Editing a nanobody against the flavoprotein NrdI

A phenylalanine sits in a loop of the target, flanked by leucine and proline, with lysines on a helix nearby. The target is NrdI from Lactobacillales, the assembly flavoprotein of class Ib ribonucleoside-diphosphate reductase, and the binder is a nanobody. All structures and binding outcomes here are computed, and none has been measured.

Target sequence: MNLLYISISGNVRSFAKRIQQLSESKHQENPSFPIIQGKEIHDNSSVVQETEPYVVVVPTYLEGGNGIDSGDQEILTESLGDYLDDQTDRTLCLGIIGSGNKNFAHQYCLTAKQYAKRFNLPFLADFELRGNAKEIETIYLMIADLWQETHKIN

Starting nanobody: EVQLVESGGGLVQPGGSLRLSCAASGFTGIYYTIAWFRQAPGKEREGVSGIRLDSGSTYYADSVKGRFTISSDNAKNTVYLQMNSLRPEDTAVYYCARYGLVPVESVFDFEPLYWGKGTLVTVSS

Folding the sequences together gives this model.
């Protein structure tokens, strides 16, 4: 299964690499555990129709980062939203995972919450910055359970 | 198929107690959060309580703290809401909902994966 993500500061890229490595180790021990393949979306990425189950990871970057404006509008990550908007069958998307910084209070993981509402998809989990080892493991196990619940294996 | 089925609703006098059940089928893991919501006639649906099963962490709305207790029995795939000291304003349809791994203290801010059908609780003399 795939993990579609956009990374601005490298936090989400680090999360994606580490959860992929964990998935490979889990799968080698027990083949019923899914392998997670990271797929980074850039501004120049061509839209490809997804054919396998996936989750989406998006960090939070908002307009008005000076703290004066009420800027809740997404910036820098719009290419991921556009990629999802161009999917003809979003039923393969199991849901949205947010990366955030709790120093931003009510704006914590706001872009991921906005994606969940915009695309009518579940909000699956959150993690801070690049995610610690416990966050990586518990989020992987949640994804694995959800994949088995909704995925039919040949 | 994943399903959540609420039960245990009914008519009870003020000061009485009820225990609601949210039975899950189609999944068995512990890496998720369950929350209870309620909707009174003419009002918006509001969050009541939540439990994150992997940690056991719980959360309660201020209006029910000290009166309601959320718990789980993982062997039965069931989450309970024990409702004590019931008041007429607790009259509502009660729903359970399943989430992913969301913080229980902010669970009501997220969209769930699944909703139950609801069970009616009426508190009246």
């Amino acid at each position: 299964m795939n993990l579609l993500y956009i990374s601005i500061s490298g936090n989400v890229r680090s999360f994606a690499k580490r959860i992929q490595q964990l998935s490979e180790s889990k799968h080698q021990e027990n083949p019923s555990f899914p392998i997670i393949q990271g797929k980074e979306i850039h501004d120049n990425s061509s839209v490809v129709q997804e054919t396998e189950p996936y989750v989406v990871v998006v960090p939070t970057y908002l307009e008005g980062g000076n703290g004066i404006d009420s800027g809740d509008q997404e910036i820098l990550t719009e290419s991921l939203g556009d990629y999802l908007d161009d999917q003809t069958d979003r039923t393969l998307c199991l849901g949205i995972i947010g990366s955030g910084n709790k120093n931003f209070a009510h704006q914590y993981c706001l872009t991921a919450k906005q994606y969940a509402k915009r695309f009518n998809l579940p909000f699956l989990a959150d993690f801070e910055l690049r995610g610690n080892a416990k966050e990586i493991e518990t989020i992987y196990l949640m994804i694995a359970d959800l994949w088995q619940e909704t995925h039919k294996i040949n | 198929e994943v399903q959540l089925v609420e039960s245990g609703g009914g008519l009870v006098q003020p000061g009485g107690s009820l225990r609601l059940s949210c039975a899950a089928s189609g999944f068995t893991g512990i890496y998720y959060t369950i929350a209870w919501f309620r909707q009174a006639p003419g009002k918006e649906r509001e969050g009541v309580s939540g439990i994150r099963l992997d940690s056991g962490s719980t959360y309660y709305a201020d209006s029910v703290k000290g009166r309601f207790t959320i718990s789980s029995d993982n062997a039965k795939n069931t989450v309970y809401l024990q409702m004590n000291s019931l008041r007429p304003e607790d009259t509502a349809v009660y729903y359970c909902a399943r989430y992913g791994l969301v913080p229980v203290e902010s669970v009501f801010d997220f969209e769930p994966l699944y909703w139950g059908k609801g069970t009616l609780v009426t508190v009246s003399s």

Numbering runs sequentially along each chain, not by an antibody scheme. In the starting model, the binder's CDR3 loop lies across target P122, F123 and L124, CDR1 meets the helix bearing L141 and M142, and binder R98 forms a salt bridge with target E149. Each variant edits the binder and is compared with the working design, the best one so far.

The first edit, V102P, replaces a CDR3 valine resting on target F123. Predicted affinity increases, and this becomes the working design. Proline touches the same ring, while binder L101 loses contact with target I139. The contacts show no obvious gain, so proline may help by restricting the loop's backbone to a suitable shape.

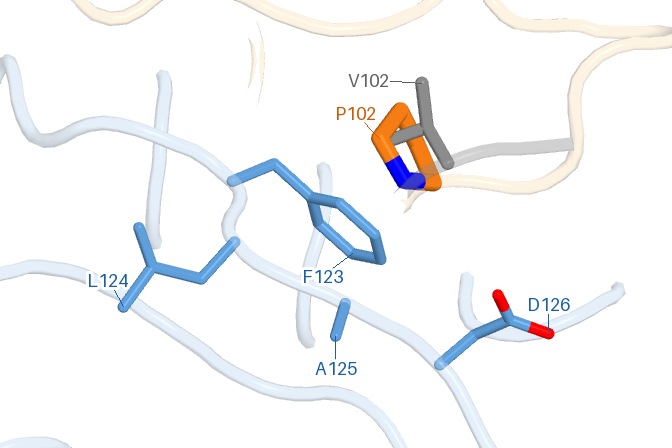
V102P beside target F123, L124, A125 and D126, with the old side chain gray, the new one orange and target residues blue. Only one of the repeated predictions is pictured each time, with dashes for its possible hydrogen bonds; some don't hold up in repeat predictions, and the text doesn't count them.

Next, P102V restores valine against target F123, while L113Y replaces a CDR3 leucine lying on target P122, L124 and L146. The pair is computed to be unfavorable and is dropped. Both positions keep their partners. Losing the proline could explain the result alone, so the tyrosine's own effect is unknown.

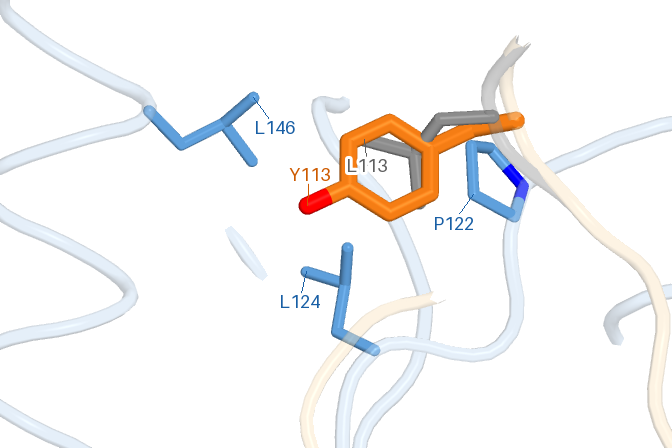
L113Y with target P122, L124 and L146.

Y99F and S106T change CDR3 residues that have no lasting contact with the target. Computed binding goes up, and both edits are kept. F99 still has no steady partner, and T106 only grazes target K113 and F123. Elsewhere, binder F110 gains contact with target A116 and K117, the backbone of binder D109 hydrogen-bonds to K117, and binder L101 leaves target T138. The loop may settle better against the lysine-bearing helix, though neither edit can be credited alone.

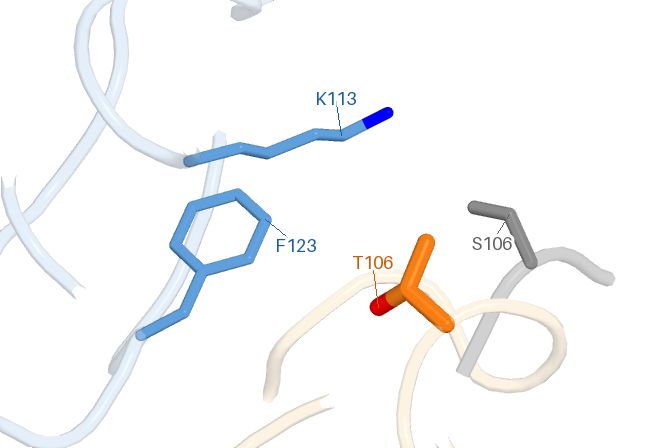
S106T near target K113 and F123.

F110Y adds a hydroxyl to the CDR3 ring that now lies against target K113, A116, K117 and F123. The edit is expected to hurt, so phenylalanine stays. Tyrosine hydrogen-bonds to K113, and CDR1 gains hydrogen bonds to target D145, but the packing on A116 and K117 disappears, along with binder D109's bond to K117. New polar contacts apparently do not repay a less well seated ring.

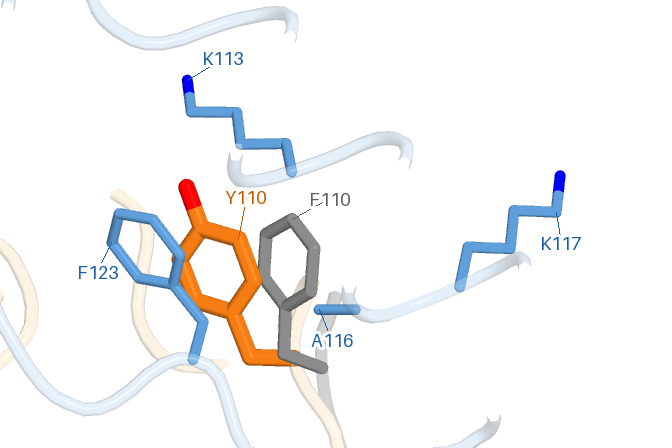
F110Y among target K113, A116, K117 and F123.

P102L replaces the proline on target F123, and E111Y replaces a CDR3 glutamate that brushes target N120 and P122. This variant is disfavored by the calculation and set aside. Leucine reaches target F123, L124 and A125, and tyrosine hydrogen-bonds to N120. However, binder P103, D109 and F110 lose their respective contacts with target D126, K117 and A116. Giving up proline's rigidity is a plausible cause, although the tyrosine may contribute.

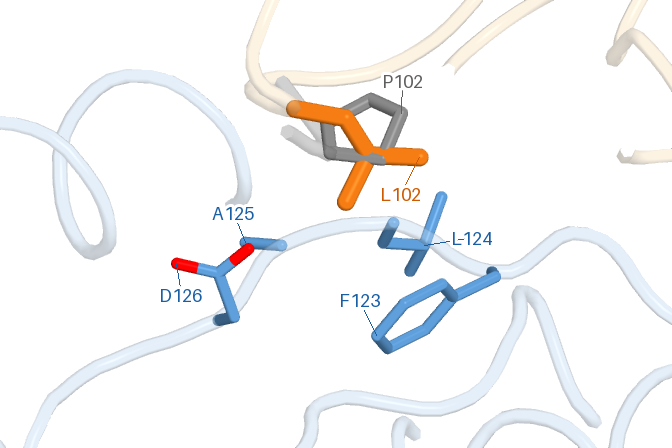
P102L alongside target F123, L124, A125 and D126.

L101D and F110S come together in CDR3. L101 touches target M142 and shares a backbone hydrogen bond with target L124, while F110 sits between target F123 and the lysine-bearing helix. Predicted affinity decreases sharply, and neither edit is kept. Aspartate preserves the backbone bond but loses M142, serine merely skims F123, and binder D109 lets go of target K117. Small polar side chains probably leave these nonpolar surfaces uncovered, though the cost cannot be divided between the edits.

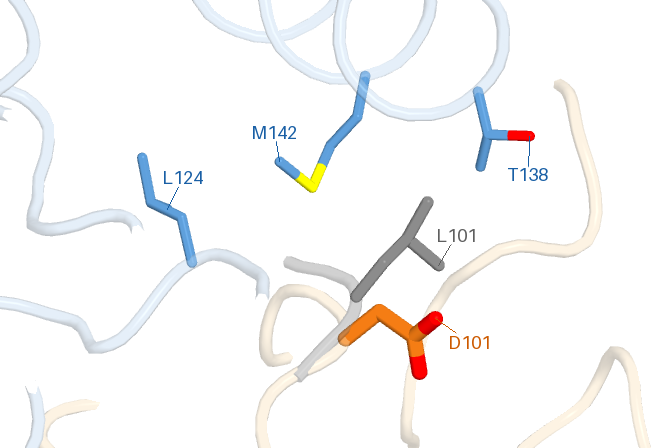
L101D with target L124, T138 and M142.

E105D shortens a CDR3 glutamate that has no steady target partner. Computed binding is essentially unchanged, and the working design keeps E105. Aspartate finds no partner either, as might be expected when the same charge stays clear of the interface.

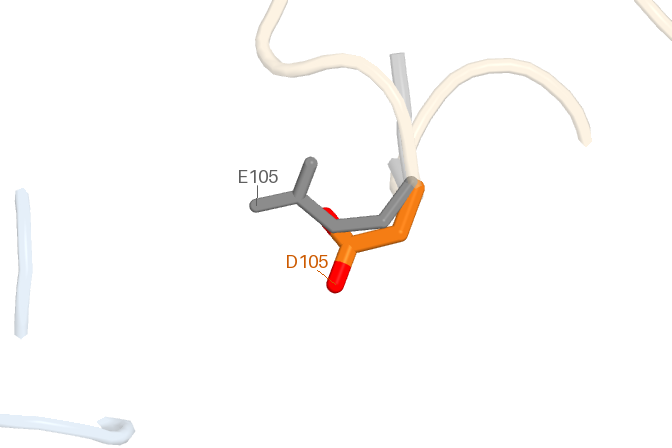
E105D, with no target residue close enough to be drawn.

R52S changes a CDR2 arginine that lightly touches target T138, and T106I changes the threonine at the edge of target K113 and F123. Together they are computed to be strongly unfavorable and are discarded. Serine makes no stable contact, while isoleucine rests on F123. Binder L101 gains target A125 and I139, but binder P103 loses target D126 and binder D109 loses its bond to target K117. Either edit could be shifting CDR3, since a residue with little target contact may still support a loop.

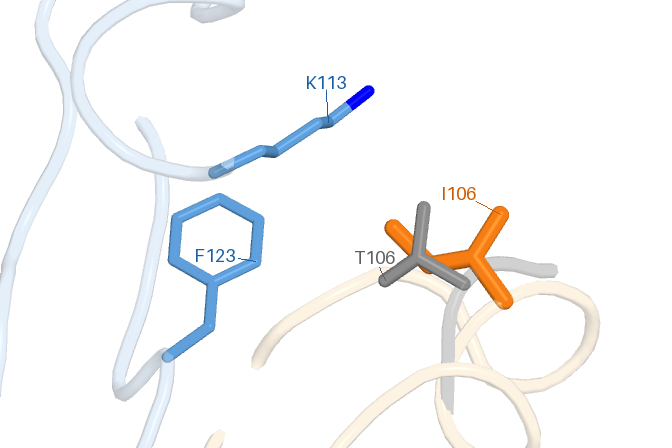
T106I next to target K113 and F123.

F27Y alters a CDR1 ring lying on target E149, and L113D alters the leucine on target P122, L124 and L146. Computed binding goes down steeply, leaving the working design as it is. The complex cannot be modelled with confidence, so there are no new contacts to interpret. Placing a charge on a hydrophobic patch seems the likelier cause, but that is an inference from chemistry alone.

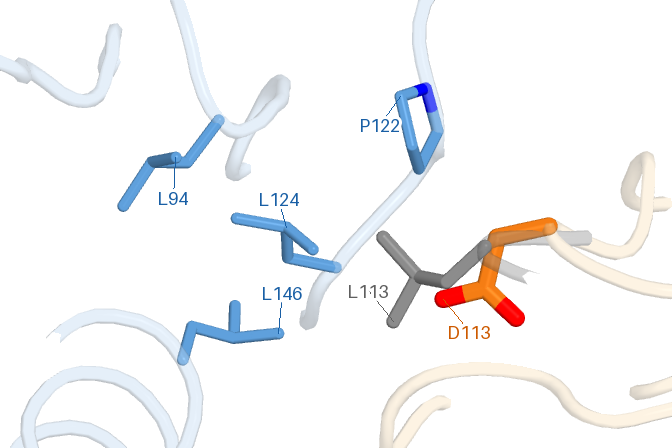
L113D and target L94, P122, L124 and L146.

Y31S replaces a CDR1 tyrosine that, in the working design, spans target T138, L141 and M142. This edit is expected to hurt greatly and is not carried forward. Serine still touches L141 and M142 but misses T138, which binder L101 picks up. Farther off, binder F110 loses target A116 and K117, and D109's bond to K117 goes too. The large ring probably covers this helix better and helps position the whole nanobody.

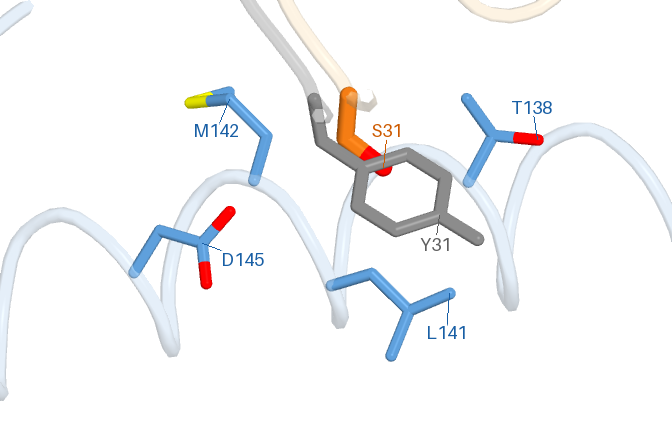
Y31S facing target T138, L141, M142 and D145.

L101W enlarges the leucine that contacts target M142 and pairs its backbone with target L124. Predicted affinity decreases, so leucine remains. Tryptophan retains the backbone bond but lies on target T138 and I139 instead of M142, and binder Y31 also loses M142. The bulky ring seems to disturb how the loops share that methionine.

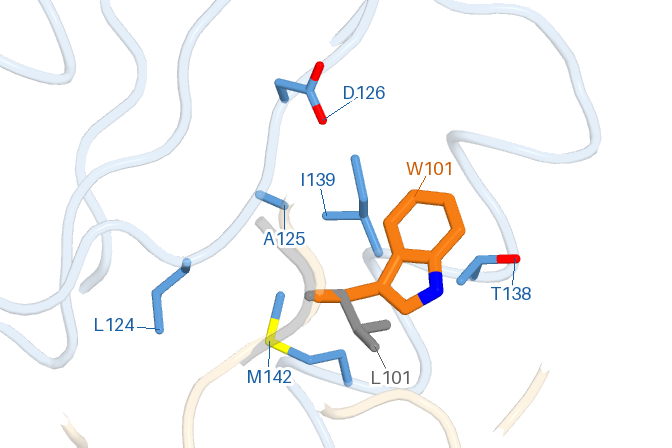
L101W amid target L124, T138, I139 and M142.

Y31L changes the tyrosine on target T138, L141 and M142, while P103F changes a CDR3 proline against target D126. The combination is disfavored by the calculation and dropped. Leucine holds L141 and M142 but not T138, phenylalanine stays on D126, and binder D109's bond to target K117 is lost. Shorter reach at position 31 or a looser backbone at 103 could be responsible.

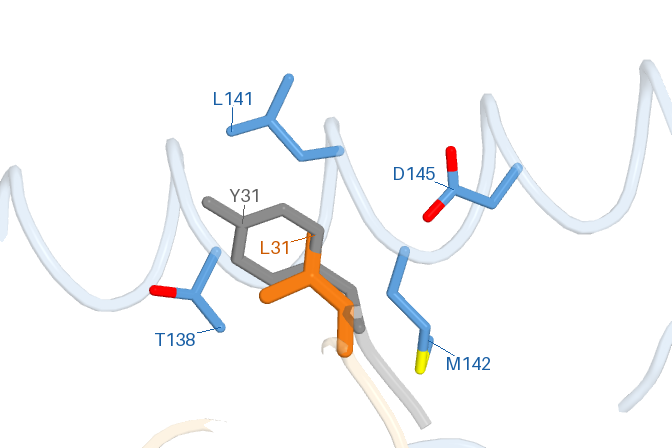
Y31L with target T138, L141, M142 and D145.

D109E lengthens the CDR3 aspartate whose backbone hydrogen-bonds to target K117. Predicted affinity stays about level, and D109 is retained. Glutamate forms a salt bridge with K117 in place of the backbone bond, apparently an even trade.

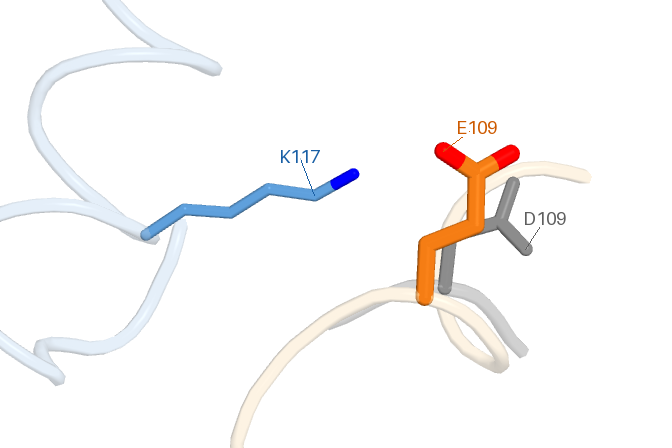
D109E beside target K117.

F110L puts leucine in place of the ring touching target K113, A116, K117 and F123. Computed binding goes down, and the edit is discarded. Leucine reaches only F123, and binder D109 loses its bond to K117. Hydrophobic character alone seems insufficient here without the breadth of the phenyl ring.

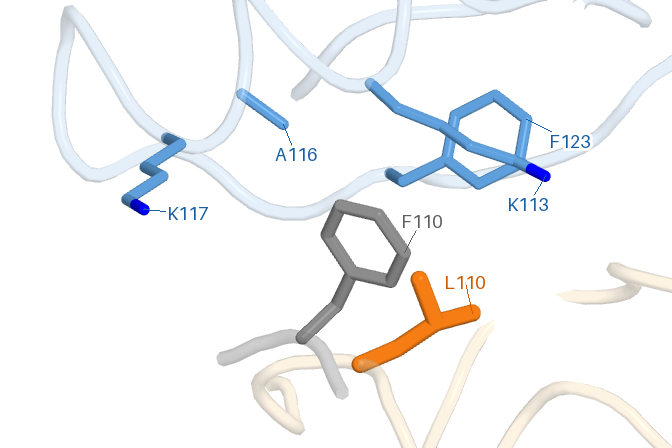
F110L among target K113, A116, K117 and F123.

E111K reverses the charge of the glutamate that skims target N120 and P122. The edit is favored by the calculation and joins the working design. Lysine hydrogen-bonds to the backbone of N120 and lies along target N120 and L121. In CDR1, T28 gains a hydrogen bond to target Q148, and the backbone of Y31 gains one to target D145. Lysine can donate a hydrogen bond to a backbone carbonyl, which a charged glutamate cannot, and this may explain the gain.

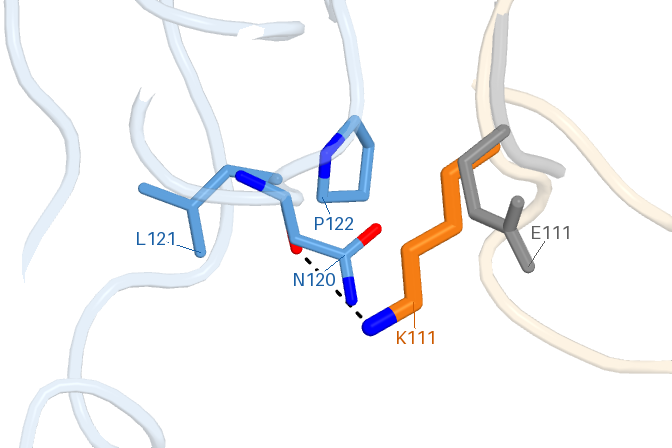
E111K near target N120, L121 and P122.

The best design overall carries Y99F, V102P, S106T and E111K. Its predicted binding is far better than that of the starting nanobody, and its interface is modelled with confidence.

Final nanobody: EVQLVESGGGLVQPGGSLRLSCAASGFTGIYYTIAWFRQAPGKEREGVSGIRLDSGSTYYADSVKGRFTISSDNAKNTVYLQMNSLRPEDTAVYYCARFGLPPVETVFDFKPLYWGKGTLVTVSS

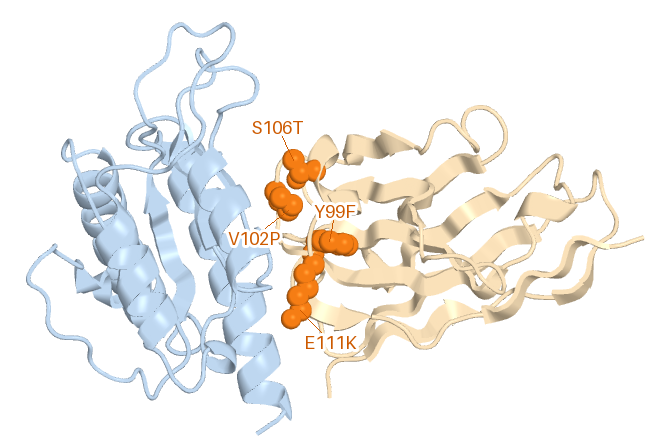
The final complex, with the target pale blue, the binder pale orange and the side chains changed by Y99F, V102P, S106T and E111K as orange spheres.

For this target, the predictions favor a CDR3 that fits nonpolar side chains closely around target P122, F123 and L124. On the binder, that means proline at 102, phenylalanine at 110, and leucine at 101, where the backbone pairs with target L124. They also favor tyrosine at 31 against the target's L141 and M142, and lysine at 111 to reach the backbone of target N120. F99 and T106 are supported only as a pair. Binder L113, P103 and the R98 salt bridge remain in the interface, though none is tested alone, while positions 105 and 109 accept either acidic residue.

The predictions argue against serine at 31, tryptophan at 101, and tyrosine or leucine at 110. With less certainty, because the edits come in pairs, they also warn against small polar or charged residues at 101, 110 and 113, and against combining R52S with T106I. An added contact is not enough by itself: many disfavored variants gain one while loosening CDR3's modelled hold on target K117.